An arginine on one of the target's strands offered a binder two things to hold: a long, positively charged side chain and a stretch of backbone open to hydrogen bonding. It belonged to a YbjN domain-containing protein from Pseudomonadota, and the binder was a 123-residue nanobody.

Target sequence: MTAIDMIHSITPDQLTERLQAAGYRVNRTEQGGVVQLLSASQGIGFAVRFGNPATDAGAYLDYCFSCALRIQGELPAGLAEVWNASRRFARLSRQGEFLVLEMDAIVAAGVSPQHLQGQMELWDRLLQEFIAYLRDYSQVMAREQAAATPAPAETADSEA

Starting nanobody: QVQLQESGGGLVQAGGSLRVSCAASGRTSDILFMAWFRQAPGKEREFLAAMSSDGTTSYGDSVRGRFTISRDYAKNSVDLQLDGLRPEDTAVYYCAAATSTFEEDFAGLTLYWGQGTQVTVSS

Here is the predicted structure of the unmutated complex.
């Protein structure tokens, strides 16, 4: 007999327990009545915020992983646009003084615990990709500029 | 909090060399990578080189082979050796550090900038 515990909604406490079981440090915080989970993956801080409420009190149908980069000064233009044009699964946007990477997770239709674990592993990889993206930004921009500029014409026609 | 202080800029003739240094102070254990950029008048900041905390390096295409990033453990700094300098390398050179932040009300990243050091290459 195999019982699969399907998850159709999730409370902040339940998600905290699952994150902690997967090895994440989790602090719950509340600002203005809004609950967030603060966590870190391999030393990279991130947050989880909750989305649409479920019918069960305190439970949600979806939540969002986010990593916000606080901008102190100027950043090159196009960081979000280049990421979004070339990457999957997470979106990058400027939100005031922050550049924010976000990945939504939906449980409403029912998901397995293994699905949640897979999403956490994907988030870990996206965080690492984001750090590398920020570190190597000029190479990403040079590639996008080259792709937007037509290649020079080829050599003259061969003789017939 | 992390604070960055650049040094080593100056005036040099074309073909010459300079070494710019970036000393980090404060909560330096939270640093994920440090990087060098430059900004010429009227231009956007251009990435030059980066070094992750594990020693991994990367370079911008325009300076590959001419500039070398390294760590100076005696000075607790990340340095950029500028060789084969050209007048078009004239710019303010900025150090940046990306740090992980995990505080009571925020978890994420912070990008810190130094004040910059001027490098001027005469023809």
């Amino acid at each position: 007999m195999t019982a699969i515990d399907m998850i159709h909604s999730i409370t902040p406490d339940q998600l905290t327990e699952r994150l902690q079981a997967a090895g994440y440090r989790v602090n719950r915080t509340e600002q203005g009545g809004v609950v967030q989970l603060l966590s870190a993956s391999q030393g990279i801080g991130f947050a989880v915020r909750f989305g649409n409420p479920a019918t069960d009190a305190g439970a949600y149908l979806d939540y969002c992983f986010s990593c916000a980069l606080r901008i102190q000064g100027e950043l090159p233009a196009g960081l979000a646009e280049v990421w979004n044009a070339s990457r999957r699964f997470a979106r990058l946007s400027r939100q005031g003084e922050f550049l924010v990477l976000e990945m939504d997770a939906i449980v409403a239709a029912g998901v397995s615990p293994q699905h949640l674990q897979g999403q956490m592993e994907l988030w870990d990889r996206l965080l690492q990709e984001f750090i590398a993206y920020l570190r190597d930004y000029s190479q990403v921009m040079a590639r996008e500029q080259a792709a937007a500029t037509p290649a020079p014409a080829e050599t003259a026609d061969s003789e017939a | 909090q992390v604070q960055l202080q650049e040094s080593g800029g100056g005036l040099v003739q074309a073909g010459g060399s300079l070494r710019v240094s970036c000393a980090a102070s404060g909560r330096t254990s939270d640093i994920l990578f440090m990087a060098w950029f430059r900004q010429a008048p009227g231009k956007e900041r251009e990435f030059l080189a980066a070094m992750s905390s594990d020693g991994t390096t990367s370079y911008g295409d325009s300076v590959r082979g001419r500039f070398t990033i390294s760590r100076d453990y005696a000075k607790n700094s990340v340095d950029l050796q500028l060789d084969g300098l050209r007048p078009e390398d004239t710019a303010v050179y900025y150090c940046a550090a990306a740090t992980s932040t995990f505080e009571e009300d925020f978890a994420g990243l912070t990008l810190y900038w130094g004040q910059g050091t001027q490098v001027t290459v005469s023809s």

All structures here were modeled, and every binding outcome was a computed prediction, not a measurement. Residues are numbered sequentially along each chain, without an antibody scheme.

The arginine was the target's Arg70. In the starting model, the nanobody's CDR3 loop ran alongside it, with Leu109 and Leu111 bonding backbone to backbone with its strand. CDR1 rested against the target helix carrying Ile131 and Arg135, and CDR2 met the end of that helix. Each step altered the baseline, the best nanobody up to that point.

After the replacement of Asp105 with Pro in CDR3, the binder was predicted to hold the target far more loosely than the baseline. The aspartate had only grazed the target's Gln31 and Leu38, yet the variant had no reliable pose. Proline restricts the backbone and removes its amide hydrogen, so the cost may have lain in the shape of the loop.

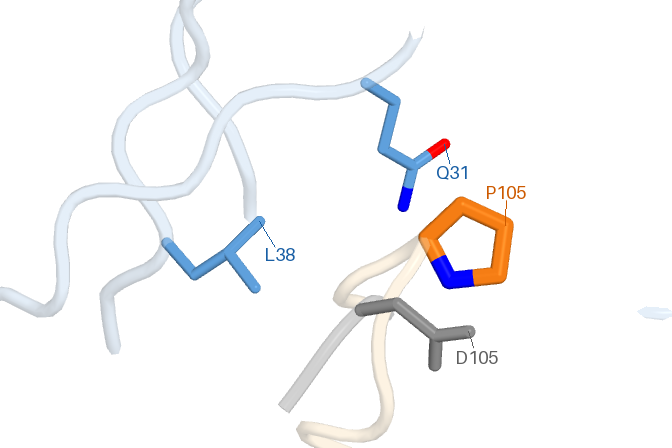
Asp105 to Pro on the baseline pose, with the old side chain gray, the new one orange and the target's Gln31 and Leu38 blue. The close-ups each come from a single predicted structure, whose polar contacts are dashed; only those that persist from model to model count as bonds in the text.

Changing Ala107 to Val in CDR3 left predicted binding about the same, and the baseline stood. Valine kept alanine's contacts with the target's Leu38 and Gly45 but lost Phe46. The binder's Phe102 changed partners, and its Glu103 formed a salt bridge with the target's Arg70. The extra bulk seemed to be accommodated without net benefit.

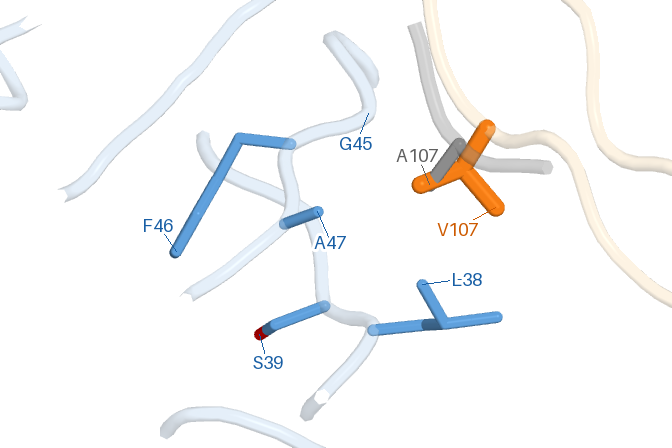
Ala107 to Val, with the target's Leu38, Gly45 and Phe46.

The binder bearing Leu111 to Met was predicted to engage the target far less tightly. Leucine had paired its backbone with the target's Arg70, and the variant could not be placed with confidence. Methionine can make the same backbone bonds, so the contacts did not explain the loss; perhaps branched leucine steadied this part of CDR3 better.

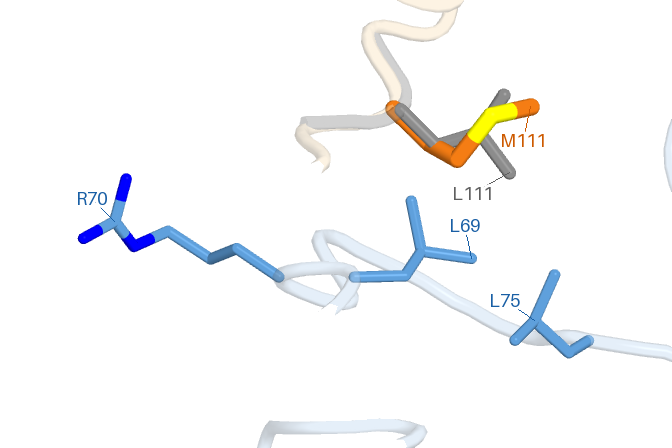
Leu111 to Met on the baseline pose, near the target's Leu69, Arg70 and Leu75.

The next step combined Ser100 to Lys with Gly108 to Lys, and predicted binding was far weaker. In CDR3, the serine had hydrogen-bonded to the backbone of the target's Gly43 and Gly45, while the glycine lay lightly against Gly45, Phe46 and Ala68. No dependable pose emerged. Long, charged side chains probably fitted poorly here, though neither replacement could be blamed alone.

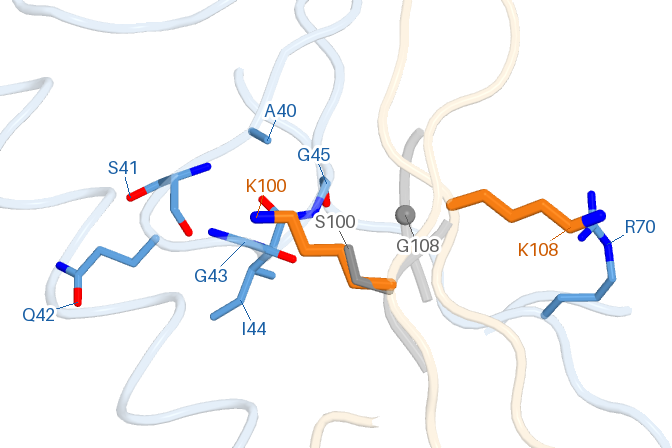
Ser100 to Lys and Gly108 to Lys on the baseline pose, near the target's Gly43, Gly45 and Arg70.

Pairing Phe102 to Ile with Asp105 to Tyr improved predicted binding, and both entered the baseline. Phenylalanine had lain against the target's Arg25, Asn27, Leu38 and Ser39, whereas isoleucine merely brushed Ala40 and Gly45. Tyrosine went further than aspartate had, resting on the target's Thr29 and Gln31 and making a backbone hydrogen bond to Gln36. Elsewhere, the binder's Phe37 met the target's Tyr137, its Asp61 bonded to Gln139, and its Glu103 formed a salt bridge with Arg70. This step alone could not divide the credit.

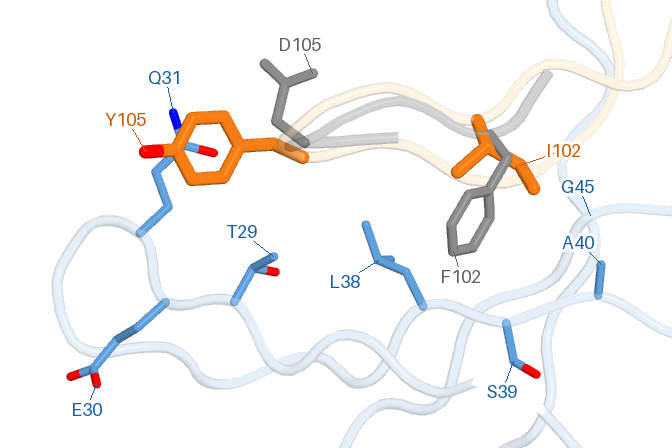
Phe102 to Ile and Asp105 to Tyr, with the target's Thr29, Gln31, Leu38 and Ala40.

The predicted effect of Phe33 to Ser in CDR1 was strongly detrimental. The ring had covered Ile131, Leu134 and Arg135 on the target helix, and without it the model found no convincing pose. A small polar serine presumably could not bury that largely nonpolar surface.

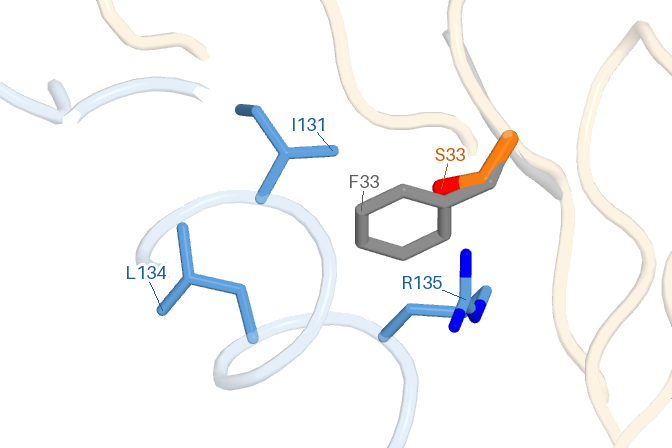
Phe33 to Ser on the baseline pose, facing the target's Ile131, Leu134 and Arg135.

After Leu32 to Phe together with Tyr105 to Phe, the predicted hold on the target was far looser. Leucine, in CDR1, had touched the target's Ile44 and Ile131, and tyrosine had engaged Thr29, Gln31 and Gln36. The variant's placement was uncertain, so crowding at position 32 could not be told apart from loss of the hydroxyl at 105.

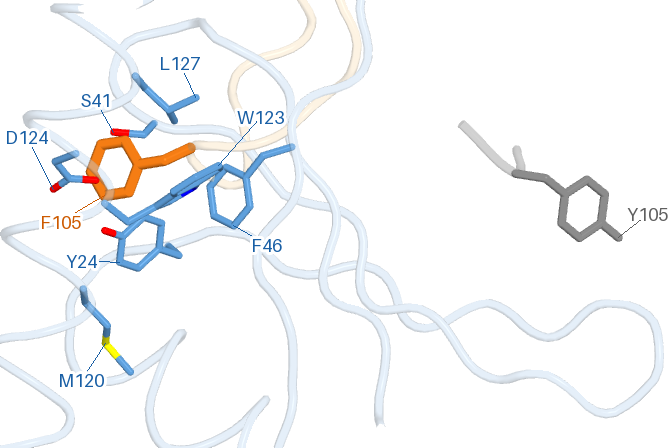
Tyr105 to Phe on the baseline pose, with target residues including Tyr24, Phe46 and Trp123.

Returning Tyr105 to Asp lowered predicted binding. Aspartate only skimmed the target's Leu38, giving up Thr29, Gln31 and Gln36, and the contacts that the binder's Phe37 and Asp61 had gained also disappeared. Because Ile102 stayed in place, this step isolated the value of tyrosine, whose broad ring probably covered strand surface that a short carboxylate could not.

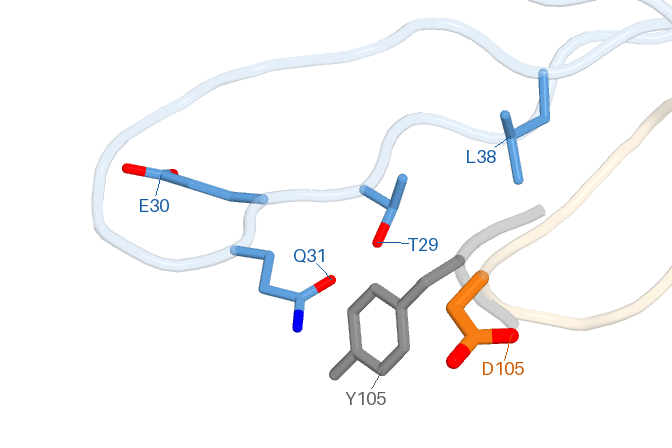
Tyr105 to Asp, with the target's Thr29, Gln31 and Leu38.

The binder bearing Leu32 to Ile was expected to engage the target far less tightly. Leucine's contacts with the target's Ile44 and Ile131 gave way to a model with no trustworthy pose. The two isomers are similarly hydrophobic, which suggested that shape mattered: isoleucine branches closer to the backbone.

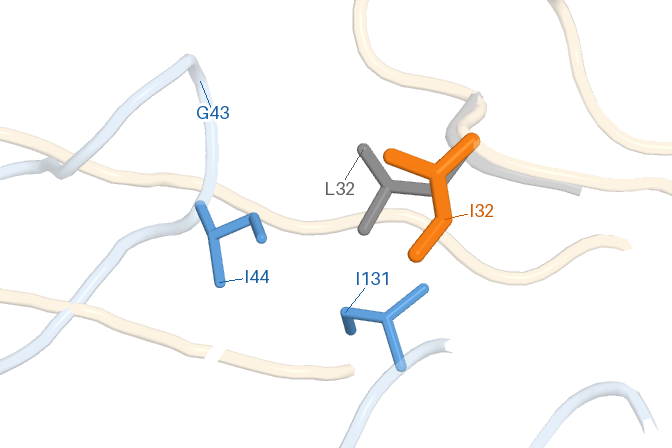
Leu32 to Ile on the baseline pose, near the target's Gly43, Ile44 and Ile131.

With Thr56 to Ile in CDR2, predicted binding was stronger, and the replacement was carried forward. Threonine had scarcely reached the target's Arg135, but isoleucine settled against it, plausibly using the hydrocarbon stem of the arginine as a nonpolar surface. The binder's Ser58 gained a hydrogen bond to the Arg135 backbone and contact with Asp136, and its Glu104 gained a backbone bond to the target's Thr29. Hydrogen bonds from the binder's Ser52, Asp61 and Tyr105 were lost in the exchange.

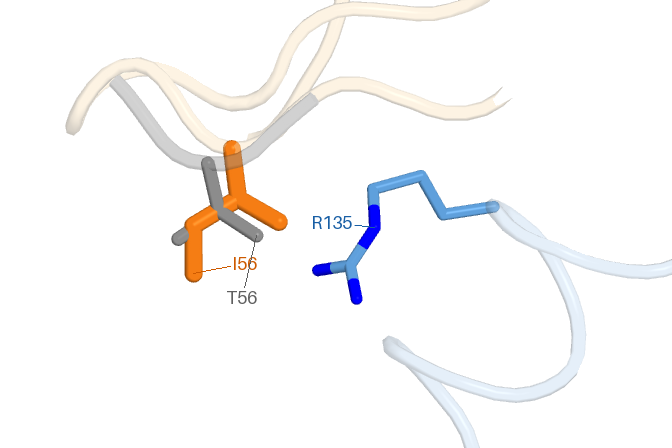
Thr56 to Ile, beside the target's Arg135.

What Ser100 to Asp did to predicted binding was to reduce it sharply. Aspartate still touched the target's Gly43 and Ile44 and bonded to the Gly45 backbone, but serine's hydrogen bond to Gly43 was gone. The pose shifted, and the binder's Ile56 and Ser58 lost contacts at the helix. A carboxylate is larger than a hydroxyl and cannot normally donate a hydrogen bond, which may have made it a poor partner for this backbone.

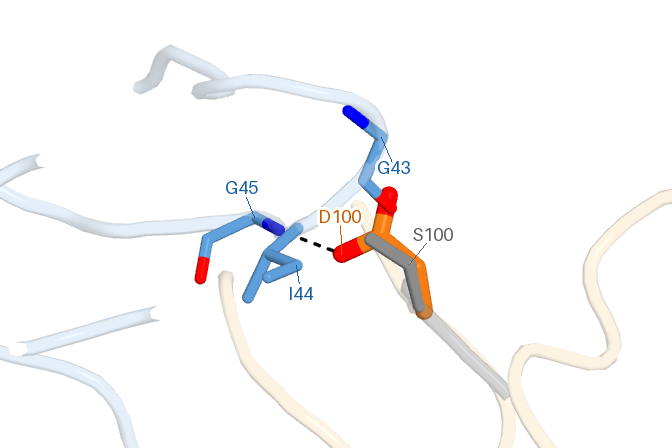
Ser100 to Asp, with the target's Gly43, Ile44 and Gly45.

The effect of Glu103 to Asp in CDR3 was predicted to be unfavorable. In this baseline, glutamate made only faint contact with the target's Leu38 and Arg70, and aspartate kept just the touch on Leu38. The binder's Glu104 also lost its bond to the target's Thr29. The charge was unchanged, so the shorter reach toward Arg70 was the likely drawback.

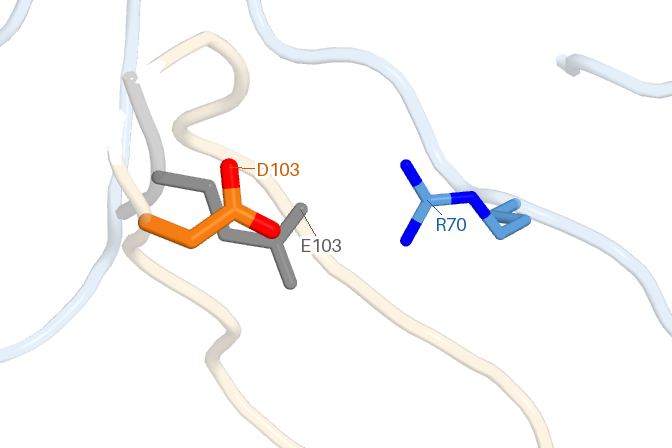
Glu103 to Asp, beside the target's Arg70.

After Ser100 to Val, the binder was predicted to hold on far more loosely, and no firm pose was found. Valine had no hydroxyl to offer the backbone of the target's Gly43 and Gly45, and its branching probably crowded the space that serine had occupied.

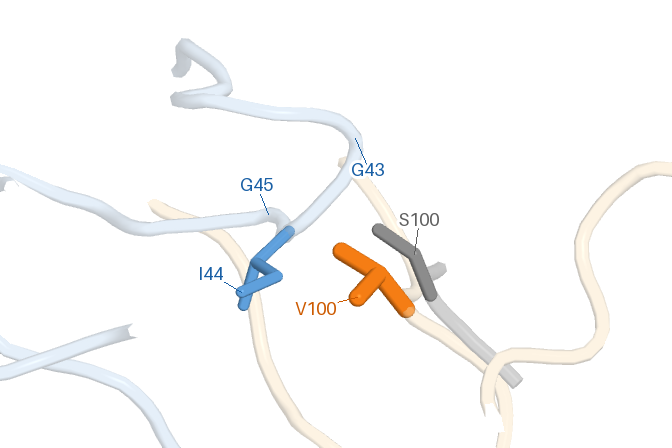
Ser100 to Val on the baseline pose, near the target's Gly43, Ile44 and Gly45.

Introducing Phe106 to Tyr in CDR3 greatly lowered predicted binding. The ring had sat against the target's Ala68, Arg70 and Phe98, and the variant could not be positioned reliably. The only addition was a hydroxyl, which may have lacked room or a hydrogen-bonding partner.

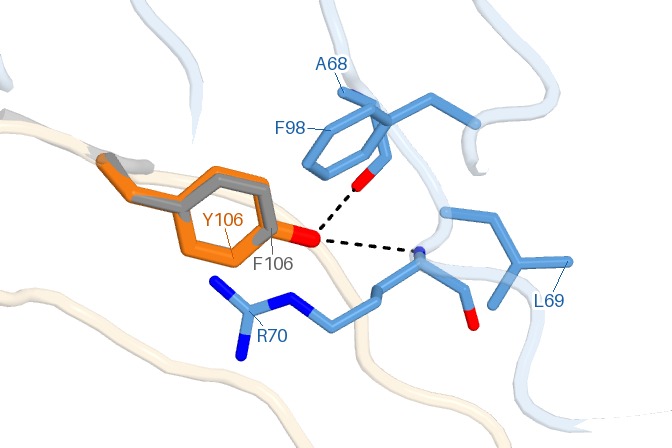
Phe106 to Tyr, with the target's Ala68, Arg70 and Phe98.

The binder bearing Ala98 to Val was predicted to engage the target more tightly, and it became the baseline. Alanine, at the base of CDR3, had made no persistent target contact, and valine only just reached the target's Leu69. Elsewhere, the nanobody's framework Arg45 formed a salt bridge with the target's Glu74, and its Tyr105 regained the bond to Gln36, while Glu104 lost its own to Thr29. The benefit was probably indirect, with the larger side chain bracing the loop.

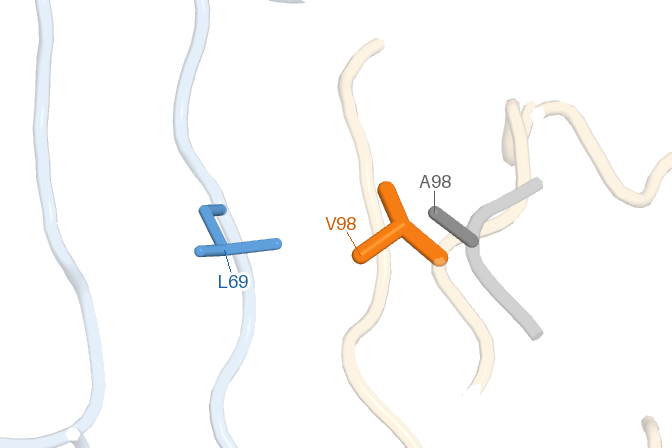
Ala98 to Val, beside the target's Leu69.

When Thr101 to Val and Ile102 to Pro were evaluated together, predicted binding was much weaker. Threonine had lightly touched the target's Arg70, and isoleucine Ala40 and Gly45; neither successor kept a steady contact. The binder's Ser100 lost its bond to the target's Gly45, and its Tyr105 left Thr29 and Gln31. Losses on both sides suggested a distorted CDR3, though either replacement could have caused it.

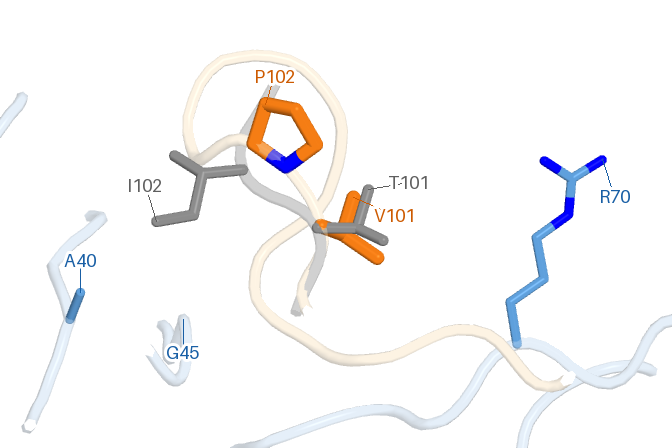
Thr101 to Val and Ile102 to Pro, with the target's Ala40, Gly45 and Arg70.

Ser100 to Val, now on the baseline containing Val98, greatly reduced predicted binding. Where serine had bonded to the target's Gly43 and Gly45, valine made no lasting contact. The pose moved, separating the binder's Phe33 from Ile131 and its Arg45 from Glu74 on the target. The small hydroxyl thus appeared to help position the whole nanobody.

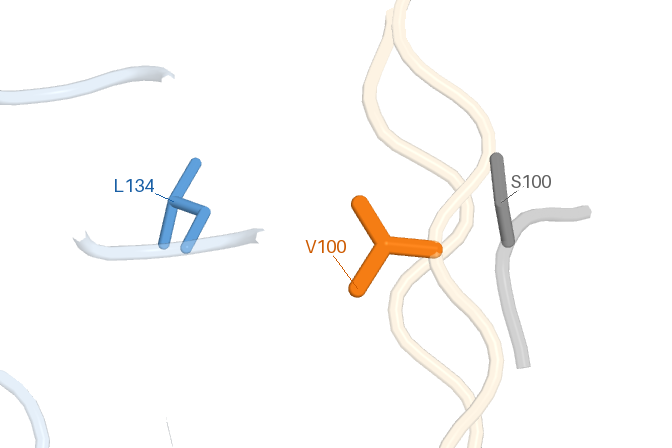
Ser100 to Val, with the old binder laid onto the new pose and the target's Leu134 drawn.

The joint effect of Asp30 to Ser and Tyr105 to Phe on predicted binding was severely detrimental. In CDR1, aspartate had made no steady contact, and serine just brushed the target's Tyr137. Phenylalanine left tyrosine's partners for glancing contacts with the target's Gly45, Ala68 and Leu69. The pose shifted, and the binder's Leu32, Arg45 and Ile56 lost contacts. Both variants containing Phe105 fared poorly, but each carried another replacement, so the role of the hydroxyl remained unresolved.

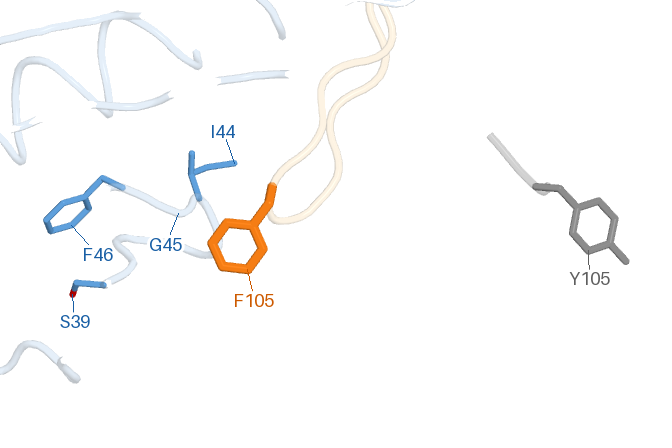
Tyr105 to Phe, with the old binder laid onto the new pose, near the target's Ser39, Ile44, Gly45 and Phe46.

The best design overall carried Thr56 to Ile, Ala98 to Val, Phe102 to Ile and Asp105 to Tyr. It was predicted to bind far better than the starting nanobody, with a confidently modeled interface.

Final nanobody: QVQLQESGGGLVQAGGSLRVSCAASGRTSDILFMAWFRQAPGKEREFLAAMSSDGITSYGDSVRGRFTISRDYAKNSVDLQLDGLRPEDTAVYYCAAVTSTIEEYFAGLTLYWGQGTQVTVSS

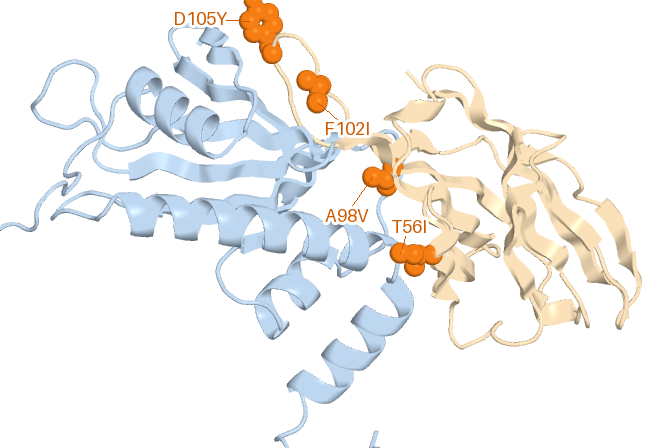
The final complex, with the target pale blue, the binder pale orange and the side chains that differ from the start as orange spheres.

For this target, the predictions favored a CDR3 paired with the Arg70 strand through the backbones of Leu109 and Leu111. Around that pairing they favored phenylalanine at binder position 106, an acid long enough to reach the target's Arg70 at 103, tyrosine at 105 against Thr29 and Gln31, and a small serine at 100 for the backbone of Gly43 and Gly45. Valine was preferred to alanine at 98, and either served at 107. Against the target helix, the models favored the nanobody's hydrophobic Leu32, Phe33 and Ile56, while its Arg45 supplied a positive charge for the target's Glu74.

The predictions argued against charge or branching at binder position 100, proline at 105 and a small polar residue at 33. They also disfavored seemingly conservative replacements at positions 32, 103, 106 and 111, where the exact shape and length of the side chain appeared to matter as much as its chemical class.